# Side-chain replacements in a nanobody against a DUF393 protein

The target, a DUF393 domain-containing protein from Alphaproteobacteria, posed a problem of mixed chemistry. Its site placed lysines, an arginine and several asparagines beside isoleucines and aromatic rings, spread over helices, strands and loops. A binder had to cover nonpolar surface while finding partners for the polar groups it removed from water.

Target sequence: MKKVFYDGNCPICKREIEVYKKLNQNKSIRWYNIYNNNKALKIINKSREECLKAFHVIDKNIIYKETDAFFILWKDIKYFRILYYLFNFKIIKFFLNFIYKIYANYRYNKLYKNK

Starting nanobody (VHH) sequence: QVQLQESGGGLVAAGGSLRLSCAASGNTSNIDTMGWYRQAPGKERELVASITRGGSINYADSVKGRFTISRDNAKNTVYLAMASLKPEDTAVYYCAAITAPGRYYGTGYRIEYIYWGQGTQVTVSS

Folding the sequences together gives this model.
Amino acid sequence: MKKVFYDGNCPICKREIEVYKKLNQNKSIRWYNIYNNNKALKIINKSREECLKAFHVIDKNIIYKETDAFFILWKDIKYFRILYYLFNFKIIKFFLNFIYKIYANYRYNKLYKNK
Amino acid sequence: QVQLQESGGGLVAAGGSLRLSCAASGNTSNIDTMGWYRQAPGKERELVASITRGGSINYADSVKGRFTISRDNAKNTVYLAMASLKPEDTAVYYCAAITAPGRYYGTGYRIEYIYWGQGTQVTVSS
């Protein structure tokens, strides 16, 4: 069973996860909102800052983060599985993860920096 | 491959103390974090305490002030001193070792591996 750790305080992130939950009809995933949830943070054993800065998924004793976490998640999500097969190549993932890091840093700074 | 060997579990009366130890062997050079998790029947495995190579420590709220984690980097061994034990602490205690992030060969993924010991039973009688 995959464990997904997401920022439930981020409106875009929350909407995205809601779509994934609807499309995961076989109940193969456990969803953890890490915002104000120390229990979830203890399950993944990472700081609040690490989990707010990047998306994380645990599968089969492996911790995936950033775009790699999305790719592992997409394998179990109806319709999104196509994105995995189309884009799961080293060079493509490198560039997607670069773009993701720019977005994630902007999002984290907007929501949490200067608090 | 990393192998983890736990020792020190057993039966103890409430208010008593135990000291768990866990030695890592094999390819240990990439291990960043070592720690202890526990699992009571019917519950998810949960963090008890962890310590990084650099000495950063993380405790579960339920064990703060009662449990102490320490690490001997030269021996690749982590210790958990448990004091003031309660019946609620009864569980199988698992040693864990987590690698620093790295690429998995042939996949292009950046990952951290979690290695588990076989577990040691801790039973606290009332």

All structures and binding effects were computed with a model, and none was measured. Residues are numbered sequentially along each chain, without an antibody numbering scheme.

In the starting model, nanobody framework residue E44 met target R30 and Y32, while L47 and the CDR2 residues S50, N58 and Y59 gathered around target K42 and N45. CDR3 ran along target N61 to Y64 and reached toward D68, N88 and K93. Each round began from the parent sequence, meaning the best design up to that point, and was compared with it.

## Round 1: G108->S/I114->P

The paired CDR3 replacements G108->S/I114->P were strongly disfavored by the calculation. G108 had only brushed target D68, K90 and K93, whereas I114 had rested against target N61 and I63 and shared a backbone hydrogen bond with N61. The variant could not be placed reliably. Proline lacks an amide hydrogen and serine is less flexible than glycine, so either might have disturbed the loop.

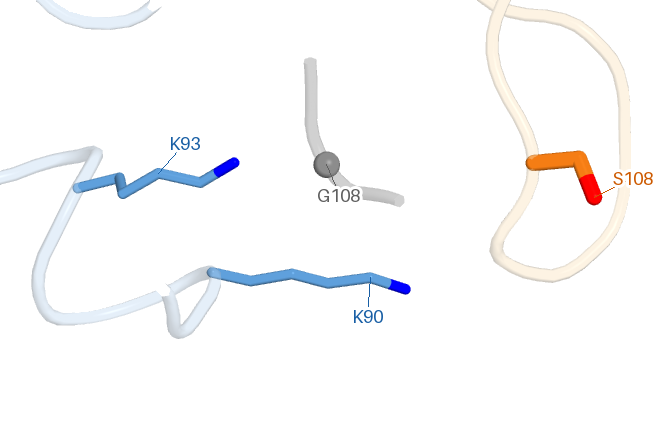
G108->S is overlaid on the parent pose near target K90 and K93, with the old side chain gray, the new one orange and target residues blue. These views use one predicted model apiece and draw its polar contacts as dashes; the text counts only contacts that most of the models share.

## Round 2: N58->D/Y109->G

Combining N58->D in CDR2 with Y109->G in CDR3 greatly reduced predicted binding. N58 had hydrogen-bonded to target K42 and N45. Y109 had lain against target Y64, D68 and I72 and hydrogen-bonded to N88. No dependable pose emerged, and the effects of losing an amide donor and an aromatic ring could not be separated.

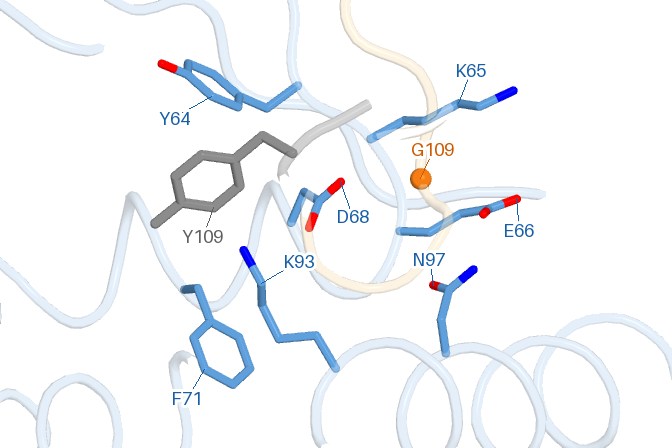
Y109->G is overlaid on the parent pose among target residues including Y64, D68, F71 and K93.

## Round 3: Y113->H

Y113->H in CDR3 left predicted binding essentially unchanged. Histidine leaned on target I62 as tyrosine had, suggesting that a smaller, more polar ring could serve here. The parent sequence was retained.

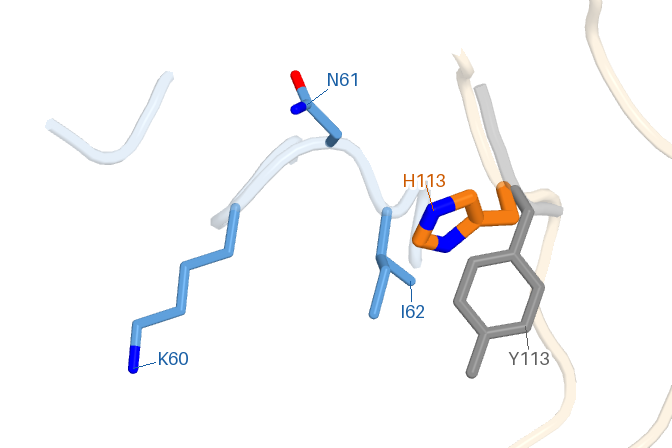
Y113->H is shown beside target K60, N61 and I62.

## Round 4: N58->G

The CDR2 replacement N58->G was predicted to be severely damaging. It removed the amide that had bonded to target K42 and N45, and the model found no convincing arrangement for the complex. Those bonds probably helped anchor CDR2, although added backbone flexibility may also have mattered.

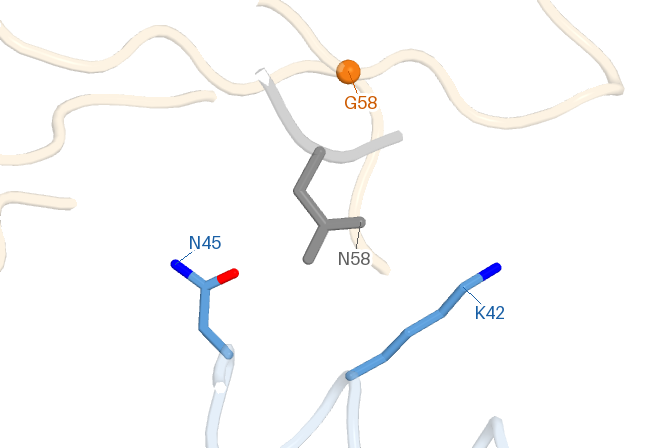
N58->G is shown with target K42 and N45.

## Round 5: Y109->V

Predicted binding was sharply reduced by Y109->V in CDR3. Valine still touched target D68 but gave up Y64, I72 and the hydrogen bond to N88. The backbone of nanobody R110 also lost its bond to target D68. A short hydrophobic branch apparently could not supply the reach or polar tip of tyrosine.

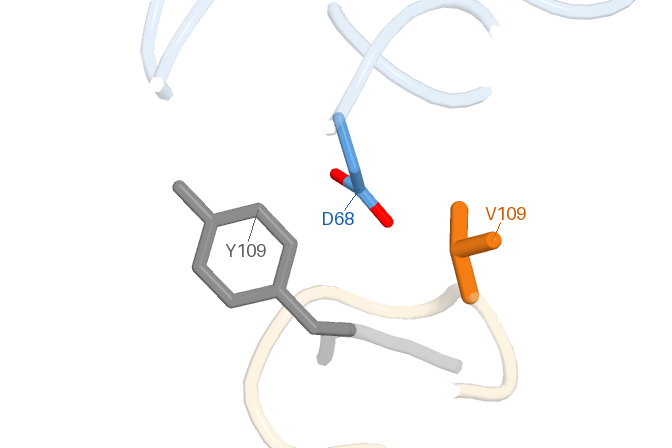
Y109->V is shown near target D68, with the parent nanobody overlaid on the new pose.

## Round 6: Y104->I

The calculation favored Y104->I in CDR3, and it entered the parent sequence. Neither the aromatic tyrosine nor the smaller, aliphatic isoleucine made a persistent contact with the target, so the contacts did not explain the gain.

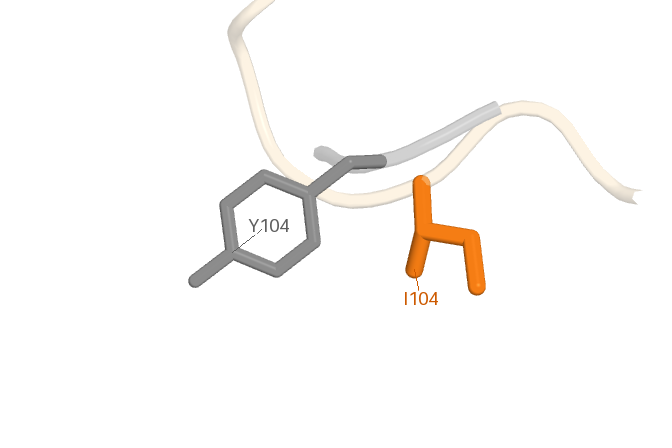
Y104->I is shown with no target residue close enough to be drawn.

## Round 7: E112->Q

E112->Q in CDR3 was predicted to be highly damaging. Glutamine preserved both the packing and the backbone hydrogen bond with target I63, but the salt bridge to target K46 became an ordinary hydrogen bond. Because the two side chains are nearly alike in shape, the result pointed to the negative charge as the important feature.

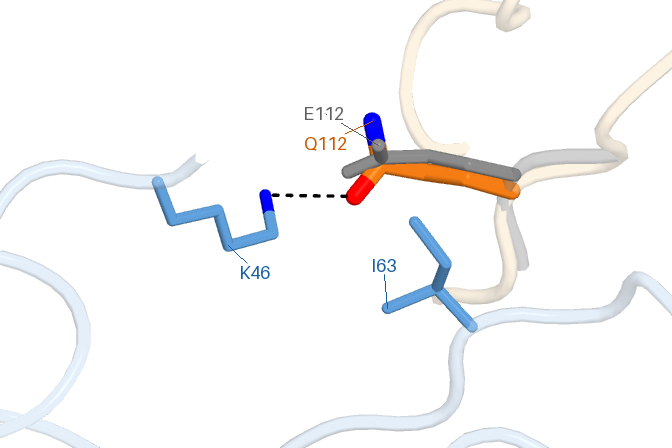
E112->Q is shown with target K46 and I63.

## Round 8: G108->A

Adding a methyl group to CDR3 through G108->A reduced predicted binding. Glycine's glancing contacts with target D68, K90 and K93 disappeared. Nanobody T107 lost its backbone bond to target K93, and Y109 came away from target Y64 and D68. New contacts from nanobody R110 to target K65, E66 and D68 did not compensate. Glycine probably allowed a loop shape that seated Y109 well.

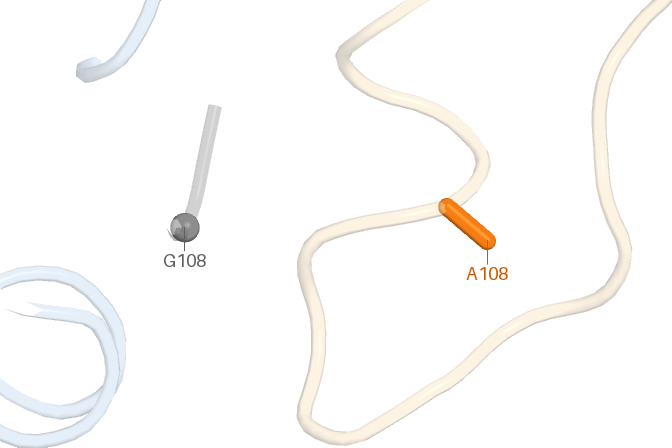
G108->A is shown with the parent nanobody overlaid on the new pose and no target residue near enough to draw.

## Round 9: Y113->W

Y113->W in CDR3 was disfavored by the calculation. Tryptophan lay against target I62, as tyrosine and histidine had, so the contacts offered no clear cause. The larger ring may have been harder to accommodate.

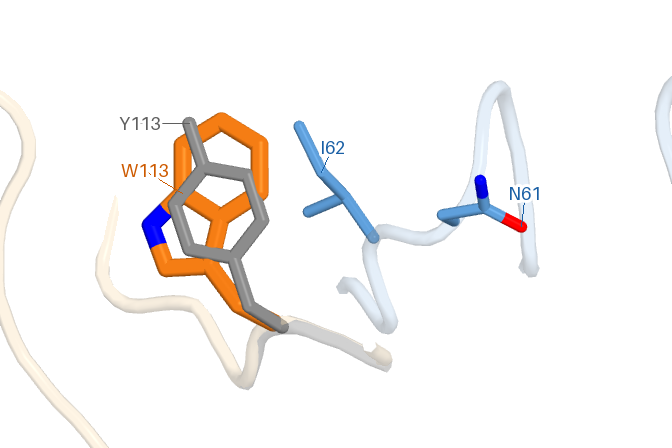
Y113->W is shown beside target N61 and I62.

## Round 10: I111->G

With I111->G in CDR3, predicted binding was improved, and the replacement was carried forward. Isoleucine had covered target I62 and Y64, whereas glycine only grazed I62 and I63. However, nanobody I104 now reached target I62, and Y109 added target F71. The backbone bond to target K93 passed from nanobody T107 to G108, and nanobody R110 no longer sat near the like-charged target K101. Removing a side chain seemed to let the surrounding loop settle more favorably.

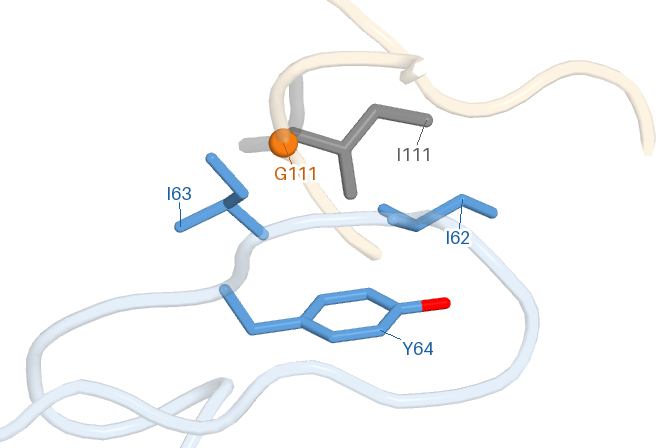
I111->G is shown with target I62, I63 and Y64.

## Round 11: G111->L/E112->Q

The calculation strongly disfavored the CDR3 pair G111->L/E112->Q. Leucine lay on target I62 and Y64, while nanobody I104 lost target I62, Y109 lost target Y64, and G108 lost its bond to target K93. Glutamine again exchanged the salt bridge with target K46 for a hydrogen bond. Since E112->Q alone had been very costly in round 7, leucine's share remained uncertain.

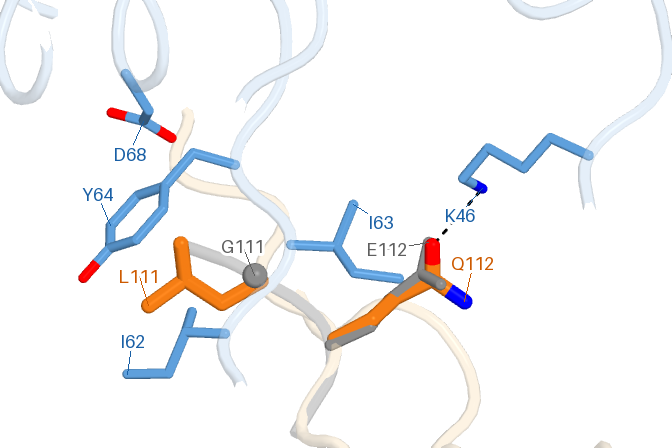
G111->L/E112->Q is shown with target K46, I62, I63, Y64 and D68.

## Round 12: Y109->N

Y109->N in CDR3 was predicted to be damaging. Asparagine stayed against target Y64 and D68 and hydrogen-bonded to K93, but surrendered F71, I72 and N88. A new backbone bond between nanobody L47 and target K42 did not make up the difference. As with valine, a smaller residue apparently filled too little of this surface.

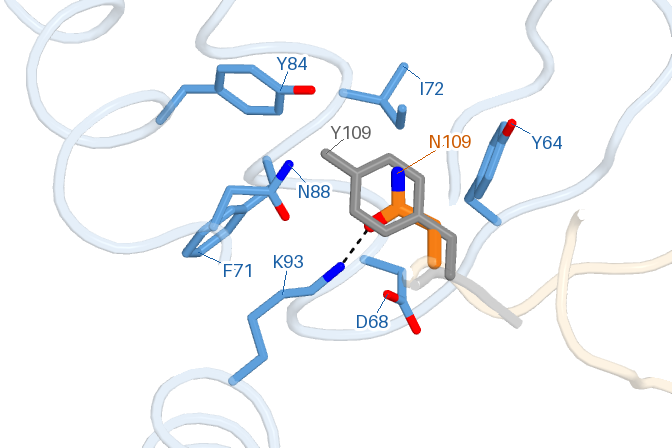
Y109->N is shown among target Y64, D68, F71, I72, Y84, N88 and K93.

## Round 13: S50->G

Predicted binding was reduced by S50->G in CDR2. The serine's hydrogen bond to target N45 vanished, and so did the bond from nanobody N58 to that same residue. The small hydroxyl therefore seemed to support a shared polar network.

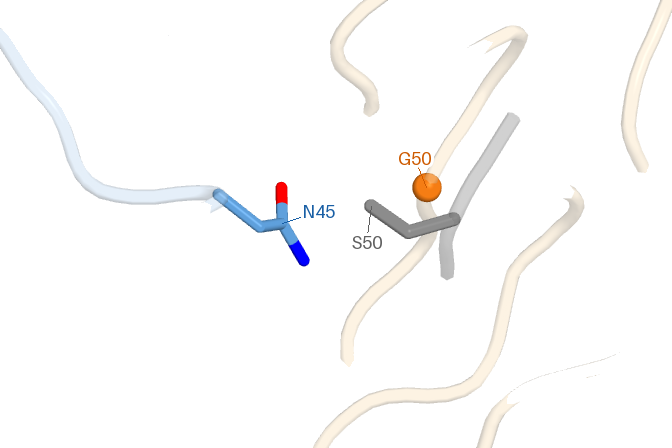
S50->G is shown next to target N45.

## Round 14: T107->R/Y113->T

The CDR3 pair T107->R/Y113->T was predicted to be advantageous, and both joined the parent sequence. T107 had lacked a lasting contact in the parent. R107 hydrogen-bonded to the backbone of target N88, a task suited to its long donor side chain, while its own backbone took over the bond to target K93 from G108. T113 merely skimmed target N61 and I62, giving up tyrosine's packing, and nanobody I104 gained target Y64. Neither replacement was tested alone, so the credit belonged to the pair.

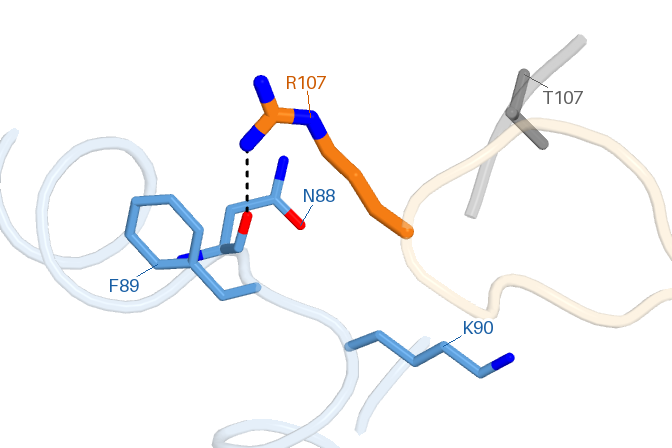
T107->R is shown near target N88, F89 and K90, with the parent nanobody overlaid on the new pose.

## Round 15: G111->N

G111->N in CDR3 greatly reduced predicted binding. Where glycine had made little contact, asparagine pressed against target I62 and Y64, and nanobody I104 lost both. Framework E44 also lost a salt bridge to target K3. Together with the isoleucine and leucine variants, this suggested that a side chain at 111 competed with I104 for the same surface.

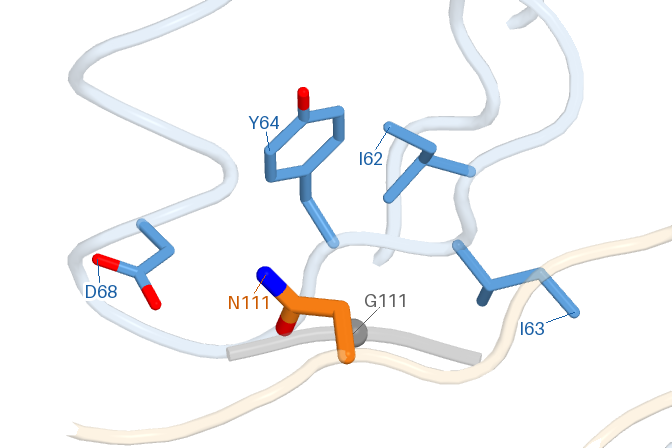
G111->N is shown with target I62, I63, Y64 and D68.

## The resulting design and the target's preferences

The best design came from round 14 and carried Y104->I/T107->R/I111->G/Y113->T. Its predicted binding was greatly improved over the start, and its interface was modelled with confidence.

Final sequence: QVQLQESGGGLVAAGGSLRLSCAASGNTSNIDTMGWYRQAPGKERELVASITRGGSINYADSVKGRFTISRDNAKNTVYLAMASLKPEDTAVYYCAAITAPGRIYGRGYRGETIYWGQGTQVTVSS

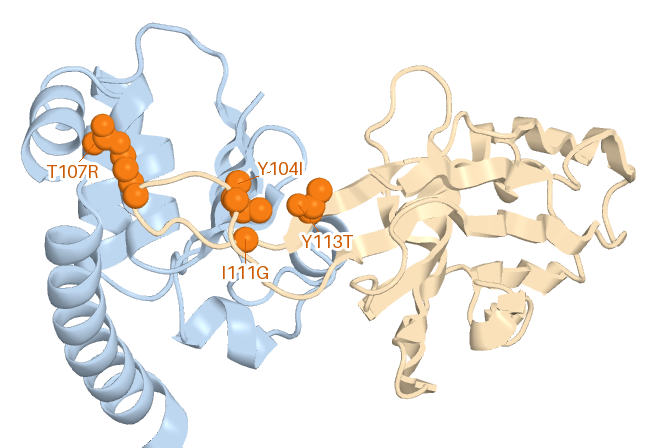
The final complex is shown with the target pale blue, the nanobody pale orange and the side chains that differ from the start as orange spheres.

The predictions favored a binder with tyrosine at 109, spanning target Y64, D68, F71 and I72 and bonding to N88, and a negative charge at 112 opposite target K46. They also favored a hydroxyl at 50 and an amide at 58 for the polar patch around target K42 and N45. Backbone bonds from nanobody 112 and 114 to target I63 and N61 persisted, as did framework contacts from E44, L47 and W116, although those framework positions were never varied.

Elsewhere in CDR3, the calculation preferred glycine at 108 and 111, isoleucine at 104 to cover target I62 and Y64, and arginine at 107 together with threonine at 113. The changes to avoid, by these predictions, were shrinking 109, neutralizing 112, stripping the polar side chains from 50 or 58, adding side chains at 108 or 111, and enlarging 113 to tryptophan.